# Mutating a minibinder against RidA

The target was the enamine deaminase RidA from Hyphomicrobiales.

Target sequence: MAKRQSIYSDSFAHQNPIPAACRMGNLVMTGIITGIDHAKPPGSMEEQCELMFARIPEVMKAAGGNTGNIVKLSIGIHDVSQRSALNKLWTQMFPDPANRPVRQTTQVVMDGGKLVQCDIVAWMD

Starting binder: SDDDDLSSPGGKKRLKRDLKLLARVIRRLIKKDPKYKKVFKKMSLKLRIKVLRVFIKYSKSEEEVVRQYASYLKDYADKYGIQ

A model of the two together, with the target as the first chain:
Amino acid sequence: MAKRQSIYSDSFAHQNPIPAACRMGNLVMTGIITGIDHAKPPGSMEEQCELMFARIPEVMKAAGGNTGNIVKLSIGIHDVSQRSALNKLWTQMFPDPANRPVRQTTQVVMDGGKLVQCDIVAWMD
Amino acid sequence: SDDDDLSSPGGKKRLKRDLKLLARVIRRLIKKDPKYKKVFKKMSLKLRIKVLRVFIKYSKSEEEVVRQYASYLKDYADKYGIQ
Repeated sequence: MAKRQSIYSDSFAHQNPIPAACRMGNLVMTGIITGIDHAKPPGSMEEQCELMFARIPEVMKAAGGNTGNIVKLSIGIHDVSQRSALNKLWTQMFPDPANRPVRQTTQVVMDGGKLVQCDIVAWMD
Repeated sequence: SDDDDLSSPGGKKRLKRDLKLLARVIRRLIKKDPKYKKVFKKMSLKLRIKVLRVFIKYSKSEEEVVRQYASYLKDYADKYGIQ
């Protein structure tokens, strides 16, 4: 039985005793990644998507991999009519249509100015 | 936005209204949970107003503004370990 390895990242540190990601064997699952920067007011949907997508490679690096290991990206959106804001960043991160992870987008009611969040399932080498 | 700048009569009137609302919101939030006083101490007045304006734009009532601001402060406190 593969041992659970908790992955912590100072870039995603928070008060709760919850790792940024967890690895068991080749499988990695992450916690919630947002596009909020508390040094600023909550950004627009575009600004939050940009920050969230910038954080995805950082979490994968902390897990010992890269975005090529991603199998599924689950995205929560406060207002599903804004879903198209994801597409530019999605195709920039995964430009080869034959080599893209699954993306599943659902409505998640969020407070405090959060407009978007995600979590990752990845398969490591 | 640039439309809210203090050099215009509309910008000054909007700022006065927003400062009055901010004072009420801060009072209610600190009463609800005293740790929010510590969070506000880390926020400049400019940031407090900008955050308030985000919630004014998307809220139907002052009660909703307070609820949204409380959620923001809770996330802030959790991020930086403020108790």

All structures and binding effects here were predicted by computation, and none was measured.

## Step 1: S71->H and Y80->H

With S71->H and Y80->H, predicted binding was far weaker than for the starting design, which remained the working design. On binder helix 4, S71 had rested against target D111, while Y80 only grazed target H38. The mutant could not be placed reliably. A histidine ring may have crowded D111, but neither mutation was tested alone.

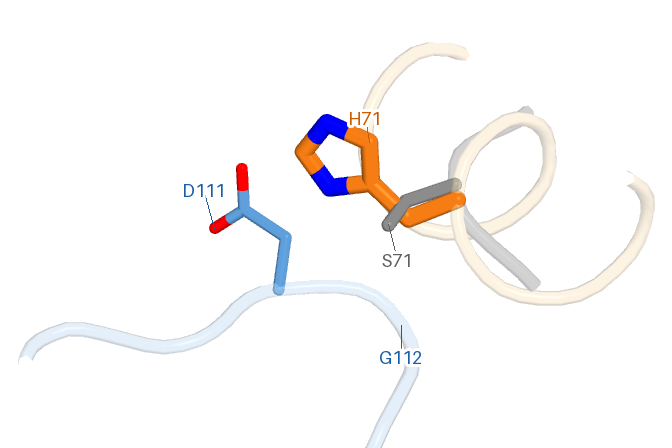
S71->H overlaid on the earlier pose, with the old side chain gray, the new one orange and target D111 and G112 blue. Here and below, any dashes link polar atoms that lie close in one sampled model; the description keeps to bonds found in a majority of the models.

## Step 2: Y72->I and K79->M

Y72->I with K79->M underperformed badly in silico and was dropped. On helix 4, Y72 had hydrogen-bonded to the target's H38 backbone and packed against H38, P42 and G112, whereas K79 made only glancing contacts. No convincing complex formed, and losing the ring that spanned those target loops seemed the likelier cause.

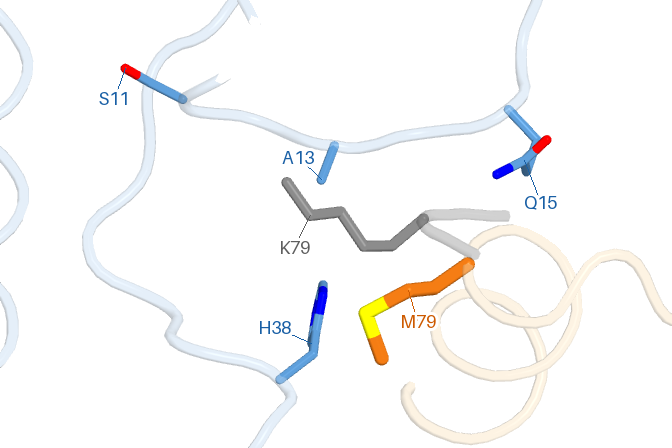
K79->M beside target S11, A13, Q15 and H38.

## Step 3: K50->E

K50->E left predicted affinity essentially unchanged and was not kept. Glutamate on helix 3 lay against target P41 just as lysine had, although binder L47 lost contact with target A39. Charge apparently mattered little here.

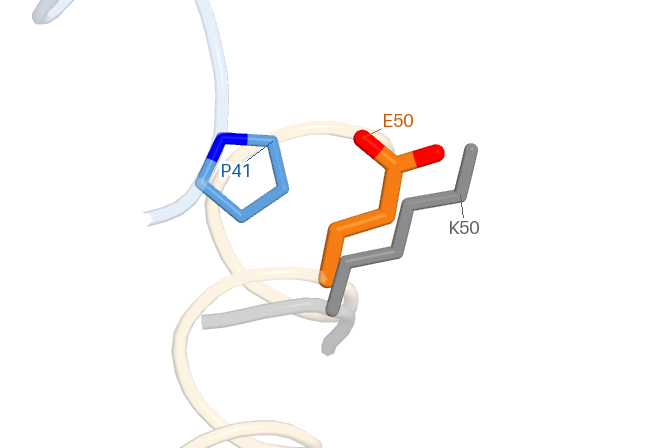
K50->E next to target P41.

## Step 4: Q68->L and K79->Y

Q68->L and K79->Y made the design less likely to bind, by the model, and were set aside. Y79 settled against target A13, H14 and H38, and binder D75 and D78 gained hydrogen bonds, though Y72 and Y76 stopped packing on target H38. Leucine, however, could not replace the hydrogen bonds from Q68 on helix 4 to target D111 and the G112 backbone. That loss probably outweighed the gains.

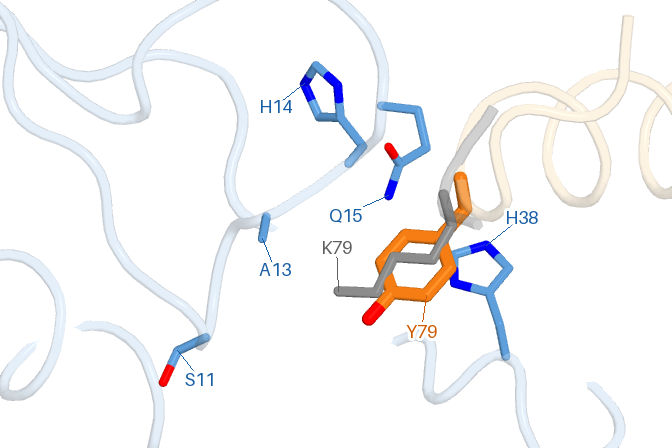
K79->Y among target S11, A13, H14, Q15 and H38.

## Step 5: Y72->T and K79->T

After Y72->T and K79->T, predicted affinity fell sharply, and the starting design stayed. The mutant had no trustworthy placement. Threonine, like isoleucine, branches close to the backbone, and at position 72 it may have suited neither the helix nor the reach to target P42 and G112.

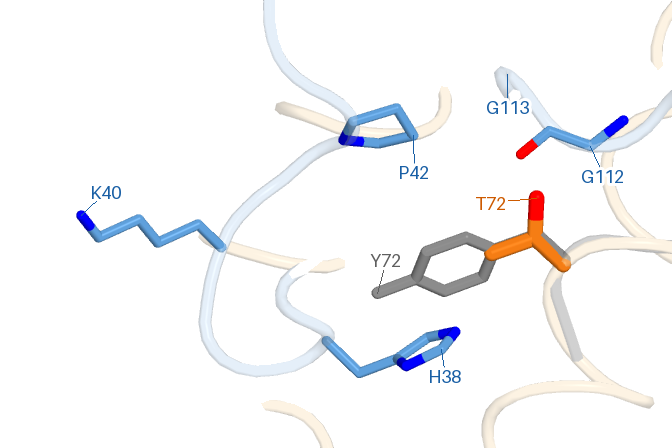
Y72->T overlaid on the earlier pose, near target H38, P42 and G112.

## Step 6: K50->G and V51->Q

The pair K50->G and V51->Q gave much weaker predicted binding and was discarded. Both original helix 3 residues had leaned on target P41, and without them the binding mode became uncertain. Proline offers a nonpolar face, which plausibly suited valine better than a polar amide.

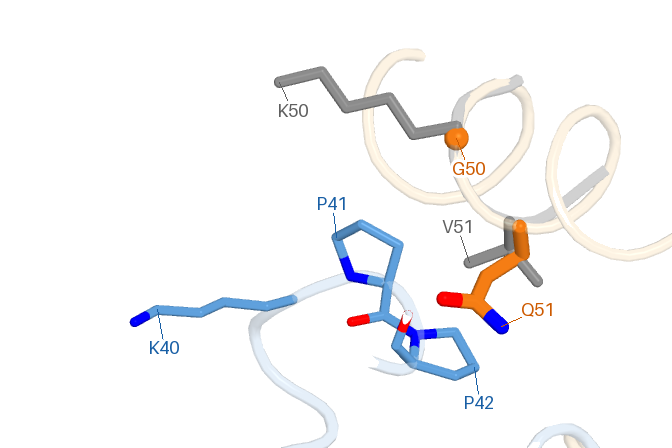
V51->Q and K50->G overlaid on the earlier pose, beside target K40, P41 and P42.

## Step 7: K32->E and K79->Y

K32->E with K79->Y outperformed the start in silico and became the working design. Where lysine had merely brushed the target, Y79 packed against its H14 and H38. Binder D75 gained a hydrogen bond to target H38, although packing was lost from binder L47 to A39 and from binder Y72 to H38.

Position 32, on helix 1, made no lasting target contact either way. The tyrosine, offering a broad ring to the histidines, was therefore the likelier contributor, though it was not tested alone.

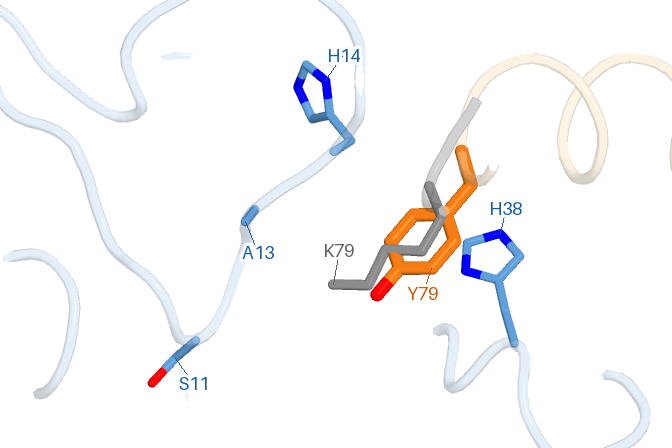
K79->Y with target S11, A13, H14 and H38.

## Step 8: K50->G and Y72->L

With K50->G and Y72->L, predicted affinity rose, and both were carried forward. L72 preserved the packing on target P42 and G112, while G50 scarcely reached P41. Binder Y76 gained hydrogen bonds to the target backbone at H38 and K40, L47 recovered target A39, and Y80 stopped packing on target H38.

The smaller leucine may have let Y76 approach the loop. Since glycine was tolerated here, V51->Q became the main suspect in step 6.

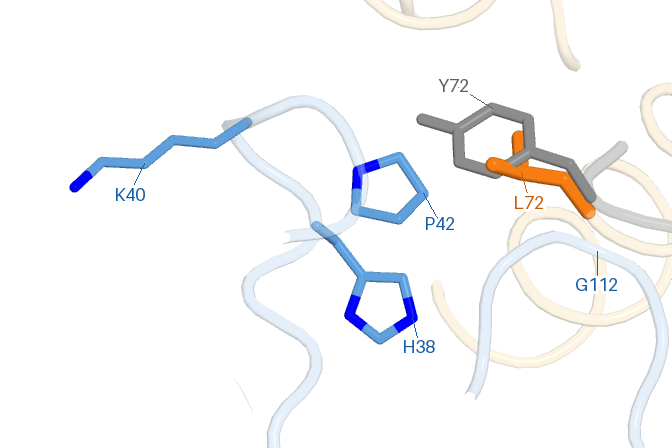
Y72->L among target H38, K40, P42 and G112.

## Step 9: D75->G

D75->G alone made binding far less likely, by the model, and was rejected. It removed the side chain that hydrogen-bonded to target H38, and no dependable complex emerged. Glycine may also have loosened helix 4.

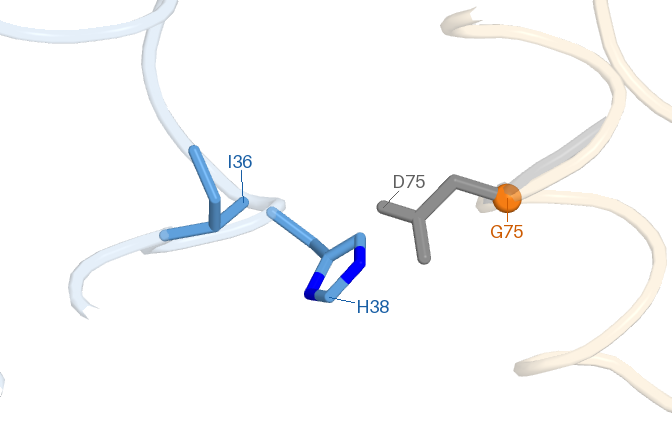
D75->G overlaid on the earlier pose, near target I36 and H38.

## Step 10: I26->K and L72->Y

I26->K with L72->Y performed about as well in silico as the working design, which was retained. Position 26 on helix 1 stayed out of the interface, and tyrosine covered target P42 and G112 as leucine had. Y76 lost its hydrogen bonds to the target backbone, perhaps offset by a new bond from D78 to target N16 and by Y80 packing on target H38.

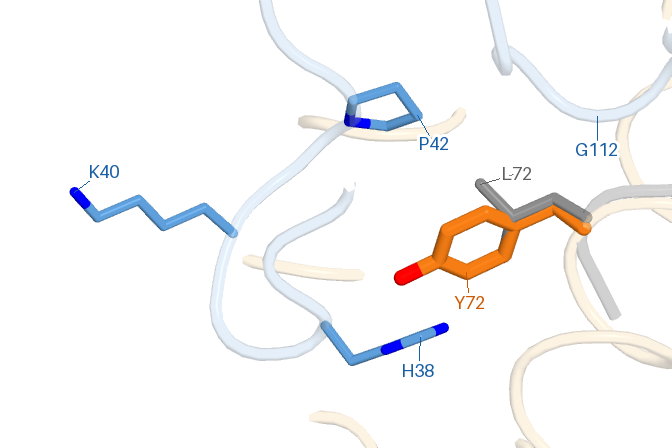
L72->Y beside target H38, K40, P42 and G112.

## Step 11: F55->I and Y79->L

F55->I and Y79->L sent predicted affinity steeply down and were not adopted. F55 on helix 3 had covered target G112 and G113, and Y79 had lain against target H38. The mutant found no clear docking position. Glycines expose flat backbone, which a ring may cover better than a branched chain, but either mutation could have been responsible.

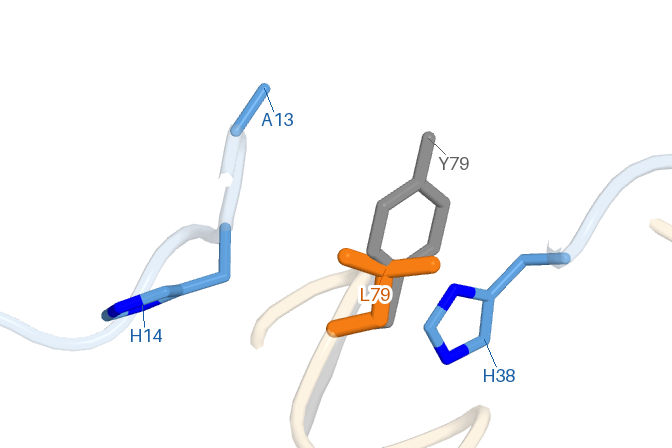
Y79->L overlaid on the earlier pose, with target A13, H14 and H38.

## Step 12: L72->M and Y79->S

For L72->M with Y79->S, predicted binding was much weaker, so neither was kept. M72 held target G112 but lost P42. S79 still touched target H38 and even hydrogen-bonded to it, while Y80 replaced Y76 in bonding to that residue's backbone. New polar contacts apparently could not make up for the leucine's fit, the tyrosine's ring, or both.

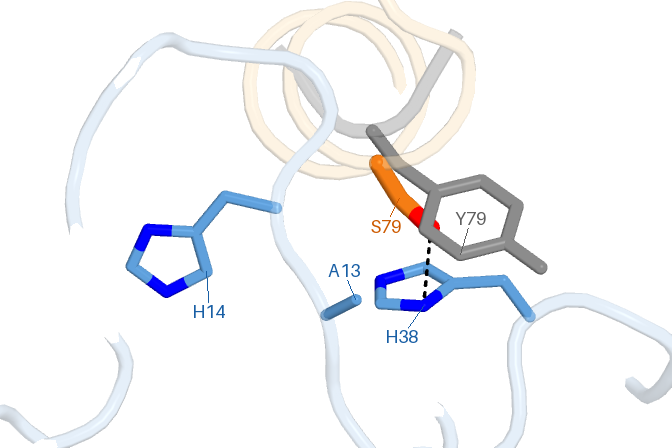
Y79->S near target A13, H14 and H38.

## Step 13: L47->K and F55->L

L47->K and F55->L, both on helix 3, underperformed severely in silico and were dropped. L47 had spanned target A39, K40 and P41; lysine kept only K40 and added a hydrogen bond to the H38 backbone. L55 lost target G113, and binder D75 and Y76 lost their bonds to H38. New packing arose elsewhere, but seemingly did not compensate.

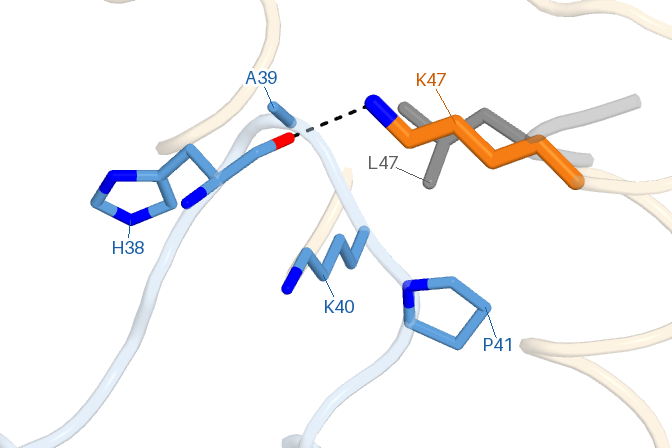
L47->K along target H38, A39, K40 and P41.

## Step 14: Y76->N and G81->S

With Y76->N and G81->S, the design was far less likely to bind, by the model, and was set aside. Its position on the target was unresolved. Asparagine was probably too short to reproduce Y76's bonds to the target's H38 and K40 backbone, though the change at G81, a loop residue skimming target Q15, may also have mattered.

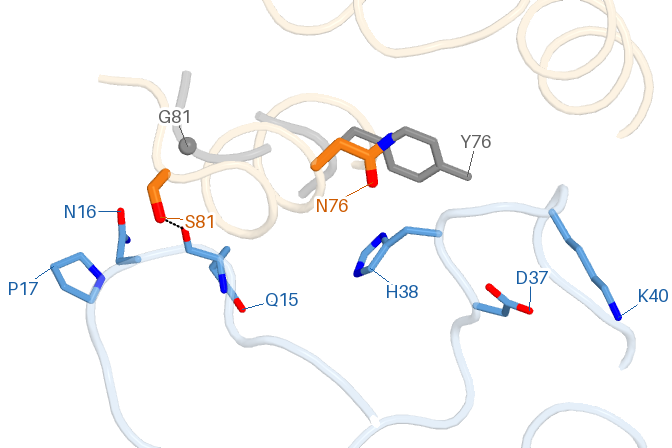
Y76->N and G81->S near target Q15, N16, H38 and K40.

## Step 15: F55->W and Y76->L

F55->W with Y76->L greatly weakened predicted binding and was discarded. No reliable arrangement emerged. Leucine lacked Y76's hydroxyl for bonding to the target backbone, and tryptophan, although aromatic, may have been too bulky against target G112 and G113.

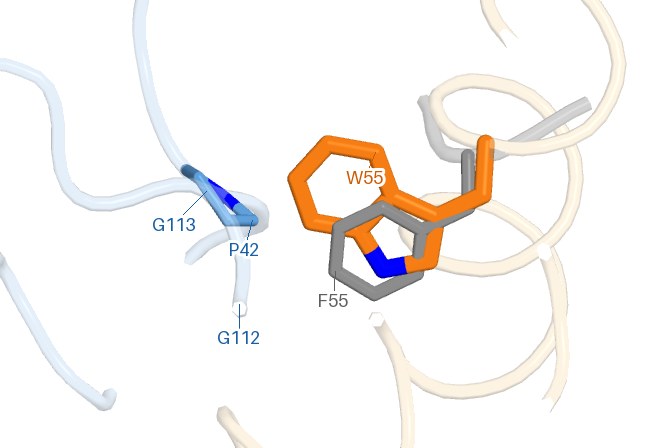
F55->W overlaid on the earlier pose, by target P42, G112 and G113.

## Step 16: F55->T and Q68->H

Following F55->T and Q68->H, predicted affinity fell a long way, and the working design stood. The binder shifted, with T55 hardly reaching target G112. H68 lay against target D111 and G112 without glutamine's hydrogen bonds, suggesting that simply occupying this spot was insufficient.

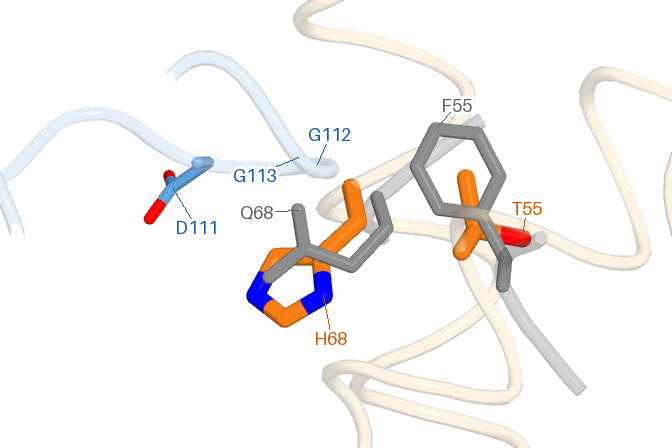
Q68->H and F55->T with target D111, G112 and G113.

## Step 17: Y58->R

Y58->R strengthened predicted binding and joined the working design. The tyrosine on helix 3 had made no persistent target contact, whereas arginine hydrogen-bonded to the backbone of target G43. As the only mutation, it earned the credit, probably because its long, flexible side chain could bring a donor to a backbone carbonyl.

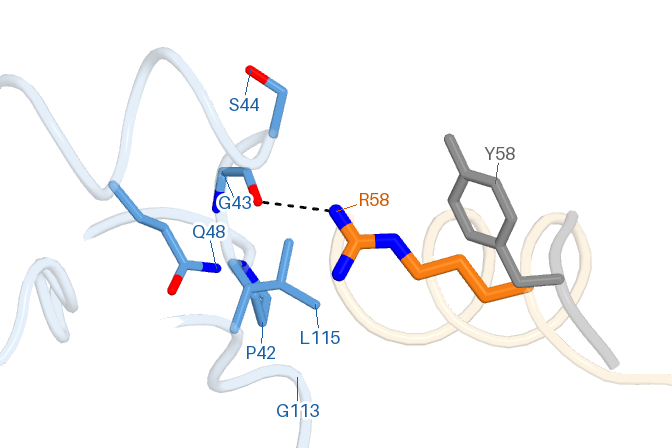
Y58->R near target P42, G43, S44 and Q48.

## Step 18: Q68->L

On its own, Q68->L underperformed heavily in silico and was rejected. Without the amide that bonded to target D111 and the G112 backbone, the binder had no well-defined placement. This supported reading the same mutation as the liability in step 4.

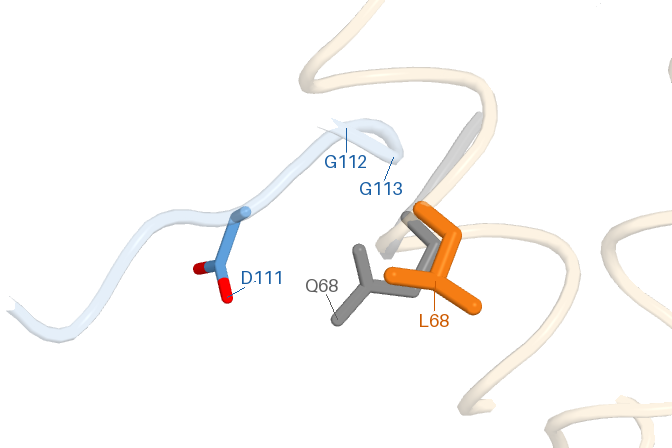
Q68->L overlaid on the earlier pose, beside target D111, G112 and G113.

## Step 19: R67->V and Y80->F

R67->V and Y80->F lowered predicted affinity drastically and were not retained. Valine abolished the salt bridge from R67 on helix 4 to target D111. The binder moved, Y76 lost its bond to the target's K40 backbone, and position 80 went from brushing target Q15 and H38 to lying against target H78. The lost charge pair was a plausible cause, but was not isolated.

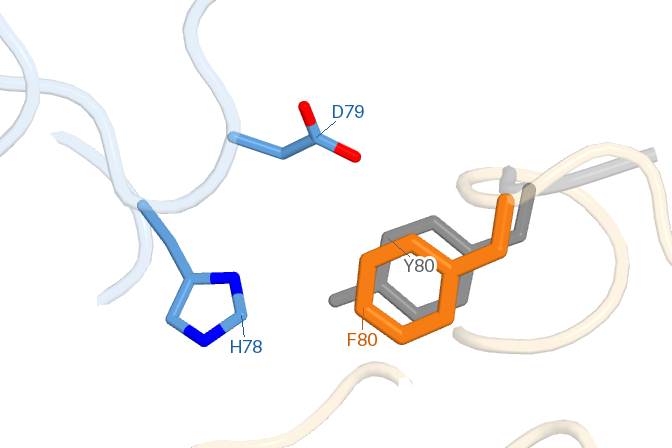
Y80->F near target H78 and D79, with the old binder overlaid on the new pose.

## The resulting design

The best design came from step 17 and carried K32->E, K50->G, Y58->R, Y72->L and K79->Y. Its predicted binding was far stronger than the start's, with a confidently modelled interface.

Final sequence: SDDDDLSSPGGKKRLKRDLKLLARVIRRLIKEDPKYKKVFKKMSLKLRIGVLRVFIKRSKSEEEVVRQYASLLKDYADYYGIQ

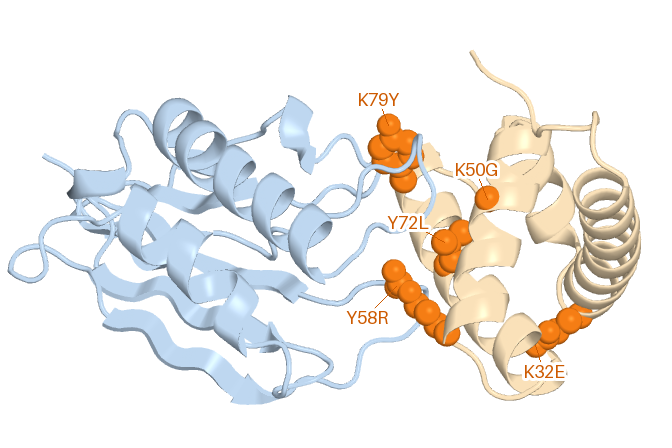
The final complex, with the target pale blue, the binder pale orange and side chains differing from the start as orange spheres.

## What RidA wanted from a binder

On binder helix 3, the predictions favored nonpolar L47 and V51 around target P41, a phenyl ring at 55 over target G112 and G113, and arginine at 58 reaching the target's G43 backbone. Position 50 was permissive.

On helix 4, they favored a polar group around target D111: positively charged R67, the amide of Q68 and small S71. Position 72 accepted leucine or tyrosine against target P42 and G112. Target H38 was best served by hydrogen bonds from D75 and Y76 and by the ring of Y79, while the D78 backbone paired with that of target Q15.

The clearest things to avoid were removing the hydrogen-bonding side chains at 68 and 75, each of which sharply weakened predicted binding by itself. Paired mutations also argued, less directly, against polar residues at 47 and 51, isoleucine or threonine at 72, and replacing F55, R67, Y76 or Y79.